# Minibinder mutations against a bacterial core-binding domain

The target is a bacterial core-binding (CB) domain-containing protein.

Target sequence: MSPLRQKMIKTMELRNLARETQRGYLSAVKGLAQHYHQSPDSLTKDEIENYLLYLKNEKGNTTGSCGAVAAGLRFFYTHVVDQPIPFDCQIRRIVGTLIVGDFVFSRH

Starting binder: SEYEPPSDGELSMERIIIGMARDALGLSRRRVRALRRAGLTPEVRNAIASFAVIHAGAPTTPEEYAELAELRRIIEAYIRAQ

Folding the sequences together gives this model.
Amino acid sequence: MSPLRQKMIKTMELRNLARETQRGYLSAVKGLAQHYHQSPDSLTKDEIENYLLYLKNEKGNTTGSCGAVAAGLRFFYTHVVDQPIPFDCQIRRIVGTLIVGDFVFSRH
Amino acid sequence: SEYEPPSDGELSMERIIIGMARDALGLSRRRVRALRRAGLTPEVRNAIASFAVIHAGAPTTPEEYAELAELRRIIEAYIRAQ
């Protein structure tokens, strides 16, 4: 993840994100990669969904904590990876966010 | 570290979520300080996290914009009450 981490940091810096936000987003991506022992850019949508379910159902993370992780992952897969993964209503439903329609995430 | 709070646990997660609110909602320094002083209820924490998830991917549908508007209303009402 070193080159991806560098790209993520640059992207967050260019967007003027707060230090706390950057810490949370990096931690979210690191946690995902550590869970699977894989670079996060090699993971599928199903693996991301299963990770969020794991955090919610097995680790017992609160809705707010899962949402913060999902925000960081969505930022990473929208703005940092070369082939974005869409965060649709199913992923948002897992973390307890209520979105009535689909996100058109693949437009990134 | 892993996505785990430091030694003060919930305070570190709360700081992350307030930072996300600053970025996603464009909060002033005064409003960020107000949130840090007041702390977050579970409802407000969830509203900020939800807002941040939608905002991170750039909303494109009327439903997404409607959800953002309601979440903003909840968060800003809380800030005003502090």

All structures and outcomes here come from computation, and no affinity has been measured.

## Helix 1 and the N-terminal loop

Round 1 introduces M20Q and G57A into the starting binder, the first template. Binder M20 lies against target T21, Y25 and A68, while G57 only grazes target R74 and T78. The calculation strongly disfavors the pair, and the binder can no longer be placed reliably. A polar amide may suit the methionine's site poorly, or the added methyl at 57 may lack room.

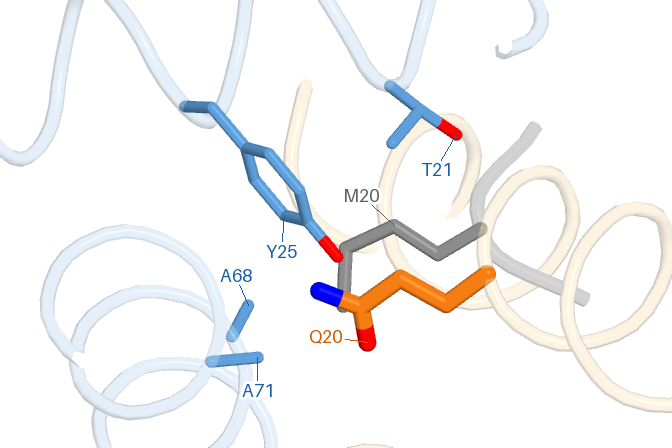
M20Q beside target T21, Y25, A68 and A71, with the old side chain gray, the new one orange and target residues blue. Each close-up shows one of several predicted models, with close polar atoms joined by dashes; only those that persist from model to model count as bonds in the text.

Round 2 pairs Y3T with R15E. Binder Y3 has no persistent contact, and R15 only brushes target E20. The calculation is indifferent, so the template stays. Although the pose shifts, T3 remains unengaged and E15 marginal, suggesting that neither position contributes much at this stage.

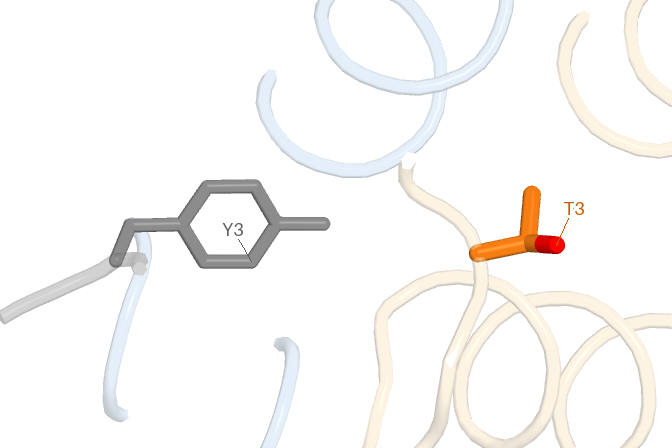
Y3T, with the old binder overlaid on the new pose and no target residue near enough to draw.

Round 3 makes Y3F and E4D, at loop positions without lasting target contacts. The variant is favored and becomes the template. In a shifted pose, binder F3 settles among target L4, R5, M8, V29, K30, P40 and F76, and D4 forms a salt bridge with target K30. Burial of the ring and charge pairing could both contribute.

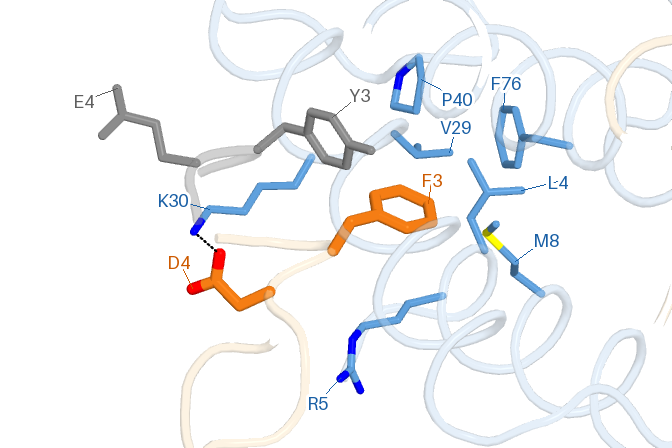
Y3F and E4D near target L4, R5, M8, V29, K30, P40 and F76, with the old binder overlaid on the new pose.

Round 4 combines E2I and G19W. Binder E2 hydrogen-bonds to target S2, and G19 has a backbone hydrogen bond with target T21. This combination is disfavored. W19 adds contacts with target A18 and E20, but I2 disengages, and binder F3 and D4 stop packing against target K30. A loosened loop may outweigh what the indole adds.

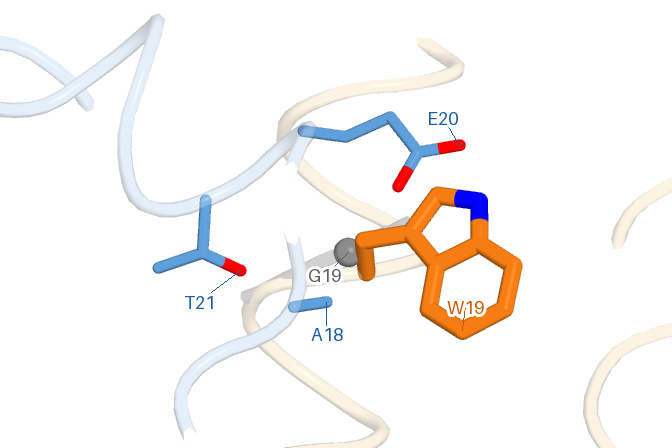
G19W beside target A18, E20 and T21.

Round 5 makes G19Y alone, again replacing the glycine bonded to target T21. The calculation favors it, and it joins the template. Y19 keeps that backbone bond and rests on target A18 and E20. Covering surface that glycine leaves bare probably compensates for the lost salt bridge between binder R36 and target E20.

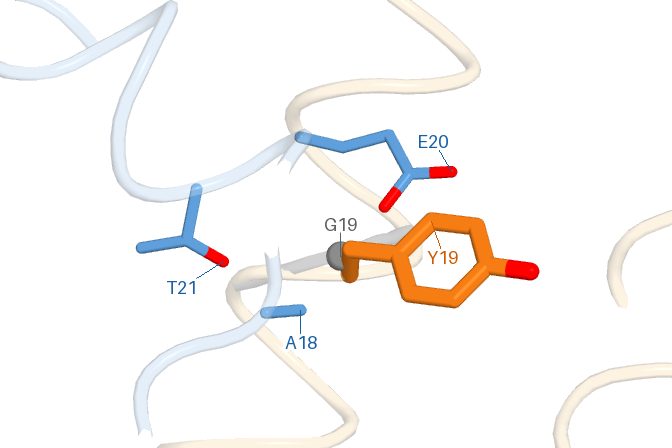
G19Y beside target A18, E20 and T21.

## The loop and the helical face

Round 6 brings F3D and G57T. In this template binder F3 packs against target R5, and G57 skims target R74 and T78. The result is strongly disfavored. T57 hydrogen-bonds to target R74, but D3 finds no partner. A carboxylate probably cannot replace the ring, although glycine 57 is also removed, as in round 1.

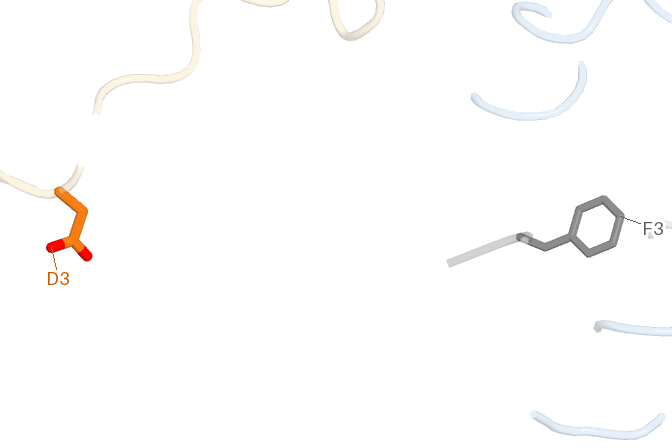
F3D, with the old binder overlaid on the new pose and no target residue in drawing range.

Round 7 tests L11E and N46T. Binder L11 touches target E20 and R23; N46, in helix 3, touches target T63 and hydrogen-bonds to the backbone of target G64. The calculation shows no preference, and neither mutation is kept. E11 gains a salt bridge to target R23 while T46 loses the hydrogen bond, so the effects may cancel.

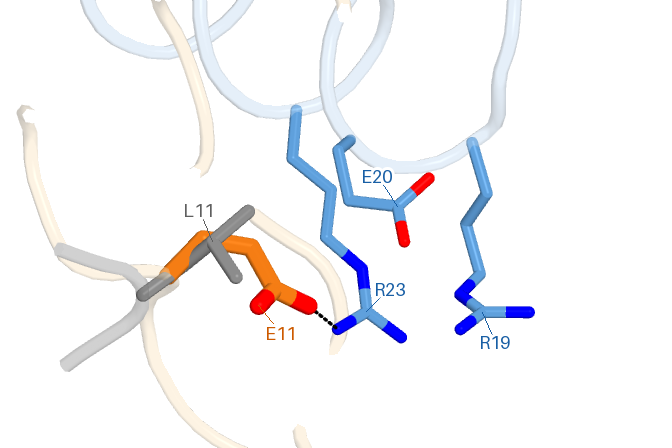
L11E near target R19, E20 and R23.

In round 8, R22N replaces a residue resting on target A18, and A66D alters a helix 4 position with no regular contact. The calculation weighs heavily against them. Neither new side chain engages the target. Asparagine may be too short to reach target A18, and aspartate may destabilize the binder's helix.

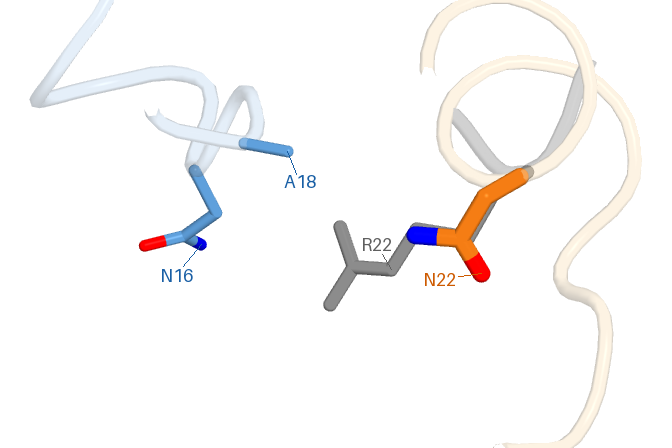
R22N near target N16 and A18.

Round 9 introduces P6W and A52Y. Binder P6 lies on target R23, and A52 is at the edge of contact with target A71. The pair is strongly disfavored, and no dependable pose emerges. Either large ring could crowd the interface, but there are no contacts from which to judge.

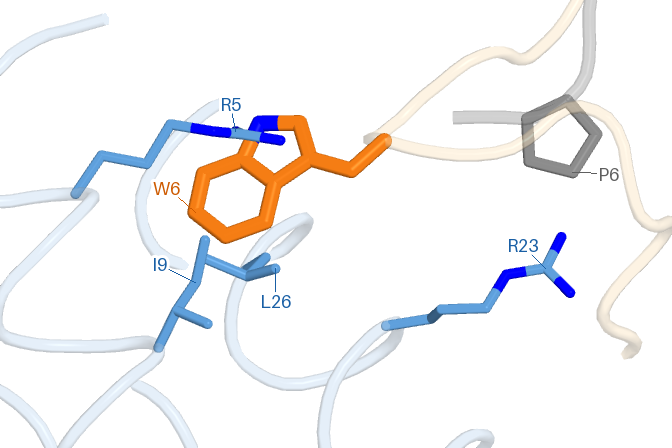
P6W near target R5, I9, R23 and L26, with the variant overlaid on the earlier design's pose.

Round 10 makes S7P, at a loop position free of stable contacts, and A49L, where helix 3 faces target G64 and G67. Favored by the calculation, both enter the template. L49 keeps the glycine contacts and reaches target I99, while P7 stays unengaged. Leucine plausibly fills space over the glycines, though proline may also help by stiffening the loop.

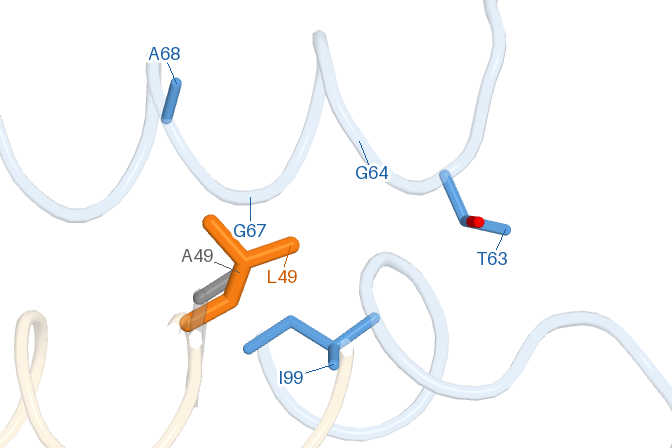
A49L among target T63, G64, G67, A68 and I99.

Round 11 combines R22S and R45N. Binder R22 touches target A18, and R45 only just reaches target T63 and G64. The calculation strongly disfavors this variant. Both replacements lose touch with the target. Together with round 8, this suggests that position 22 needs a long side chain, although neither round isolates it.

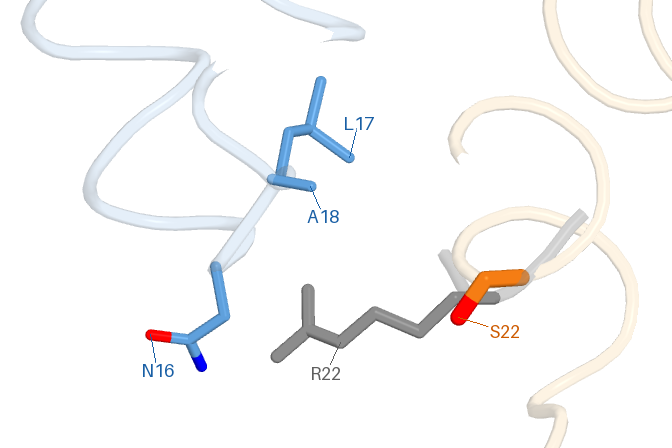
R22S near target N16, L17 and A18.

Round 12 applies D8M and D23N. Binder D8 forms a salt bridge with target R23; binder D23 packs on target L17 and A18 and hydrogen-bonds to target T21 and the A18 backbone. The pair is heavily disfavored. N23 preserves its contacts, whereas M8 touches the arginine without pairing with it. The lost salt bridge is a plausible cause, but the charge at 23 could matter too.

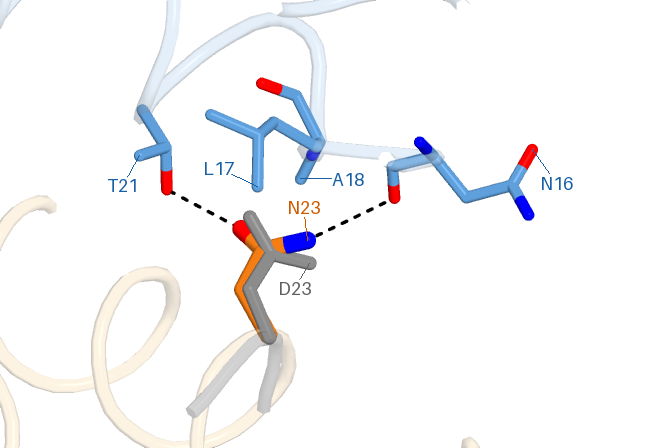
D23N beside target N16, L17, A18 and T21.

## Helices 3 and 4 and the binder's N-terminus

Round 13 makes only A56G. Binder A56 packs against target R74 and F75 and has a backbone hydrogen bond with target H79. This small mutation is strongly disfavored. The bond survives, but the packing disappears, and binder M20 loses target T21 and A68. The methyl group probably both seats and stabilizes helix 3.

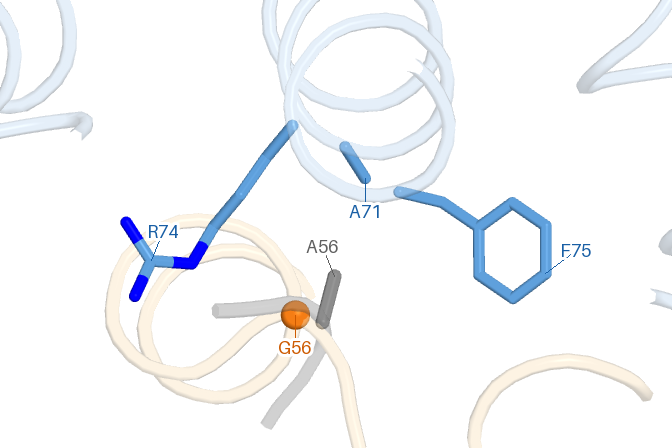
A56G near target A71, R74 and F75.

Round 14 joins E2R with E64F. Binder E2 contacts target S2 and R5, and binder E64 forms a salt bridge with target R74. The calculation disfavors them by a wide margin. Both new residues disengage and the pose shifts. Each mutation removes a negative charge near a target arginine, which may explain the decline.

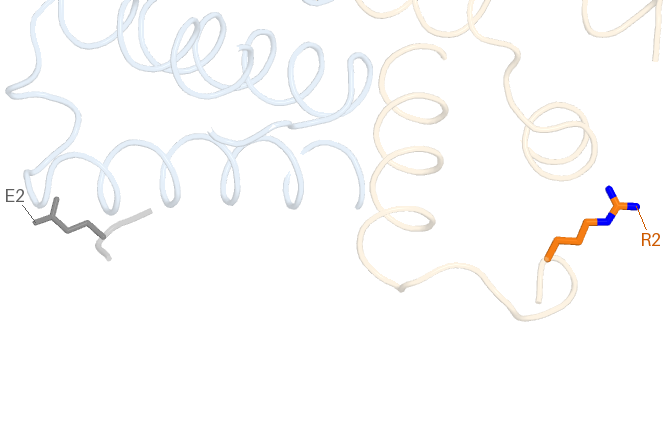
E2R, with the old binder overlaid on the new pose and no target residue close enough to show.

Round 15 tests L49M alone, at the leucine touching target G64, G67 and I99. It is strongly disfavored. M49 retains the glycines but trades target I99 for A68, and binder N46 also loses I99. Hydrophobicity alone seems insufficient here, and leucine's branched shape probably fits better.

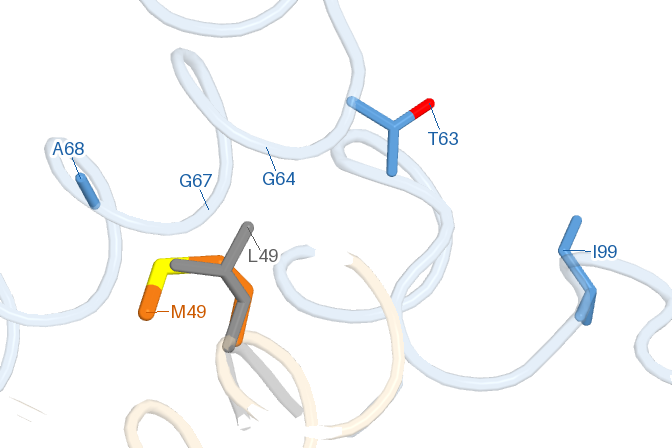
L49M among target T63, G64, G67, A68 and I99.

Round 16 makes P5E, at a proline resting on target R23. The calculation is neutral, leaving the template unchanged. E5 instead forms a salt bridge with target R5, apparently an even exchange for the proline's packing.

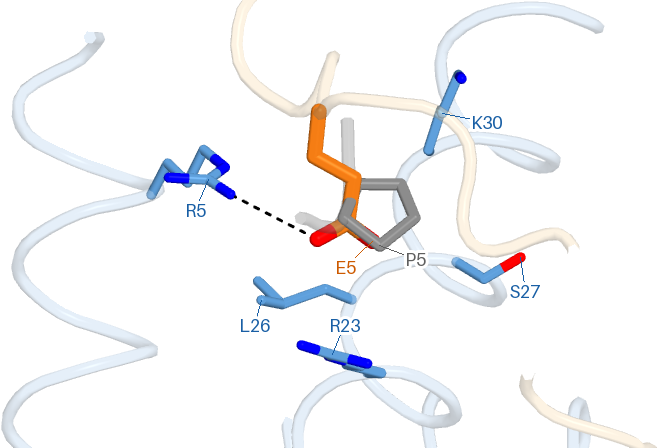
P5E near target R5, R23, L26, S27 and K30.

## The whole interface

The best design is the template from round 10, carrying Y3F, E4D, S7P, G19Y and A49L. The calculation strongly favors it over the start and predicts its interface with confidence.

Final binder: SEFDPPPDGELSMERIIIYMARDALGLSRRRVRALRRAGLTPEVRNAILSFAVIHAGAPTTPEEYAELAELRRIIEAYIRAQ

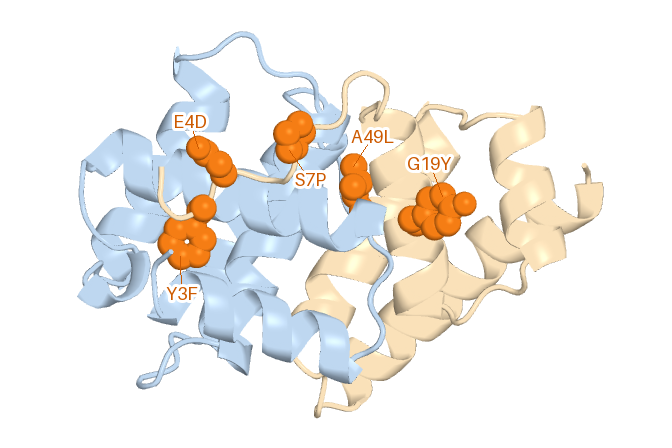
The final complex, with the target pale blue, the binder pale orange and side chains that differ from the start as orange spheres.

In the binder's loop, the predictions favor phenylalanine at 3, against the patch around target L4, M8 and V29, with acidic residues at 2, 4 and 8 near target R5, K30 and R23. In helix 1 they favor Y19 over target A18 and E20, M20 against target Y25 and A68, and R22 and D23 beside target A18. Further along, they favor binder L49 between target G64, G67 and I99, A56 against target F75, and binder E64 paired with target R74. The evidence is most direct at 19, 49 and 56, where mutations are tested singly.

The predictions argue against methionine at 49 and glycine at 56. Less certainly, because the mutations come in pairs, they argue against removing the acidic residues at 2, 8, 23 and 64, making 3 charged or 20 polar, shortening 22, replacing G57, or placing large rings at 6 and 52. An added salt bridge brings no clear predicted gain when other contacts are given up with it.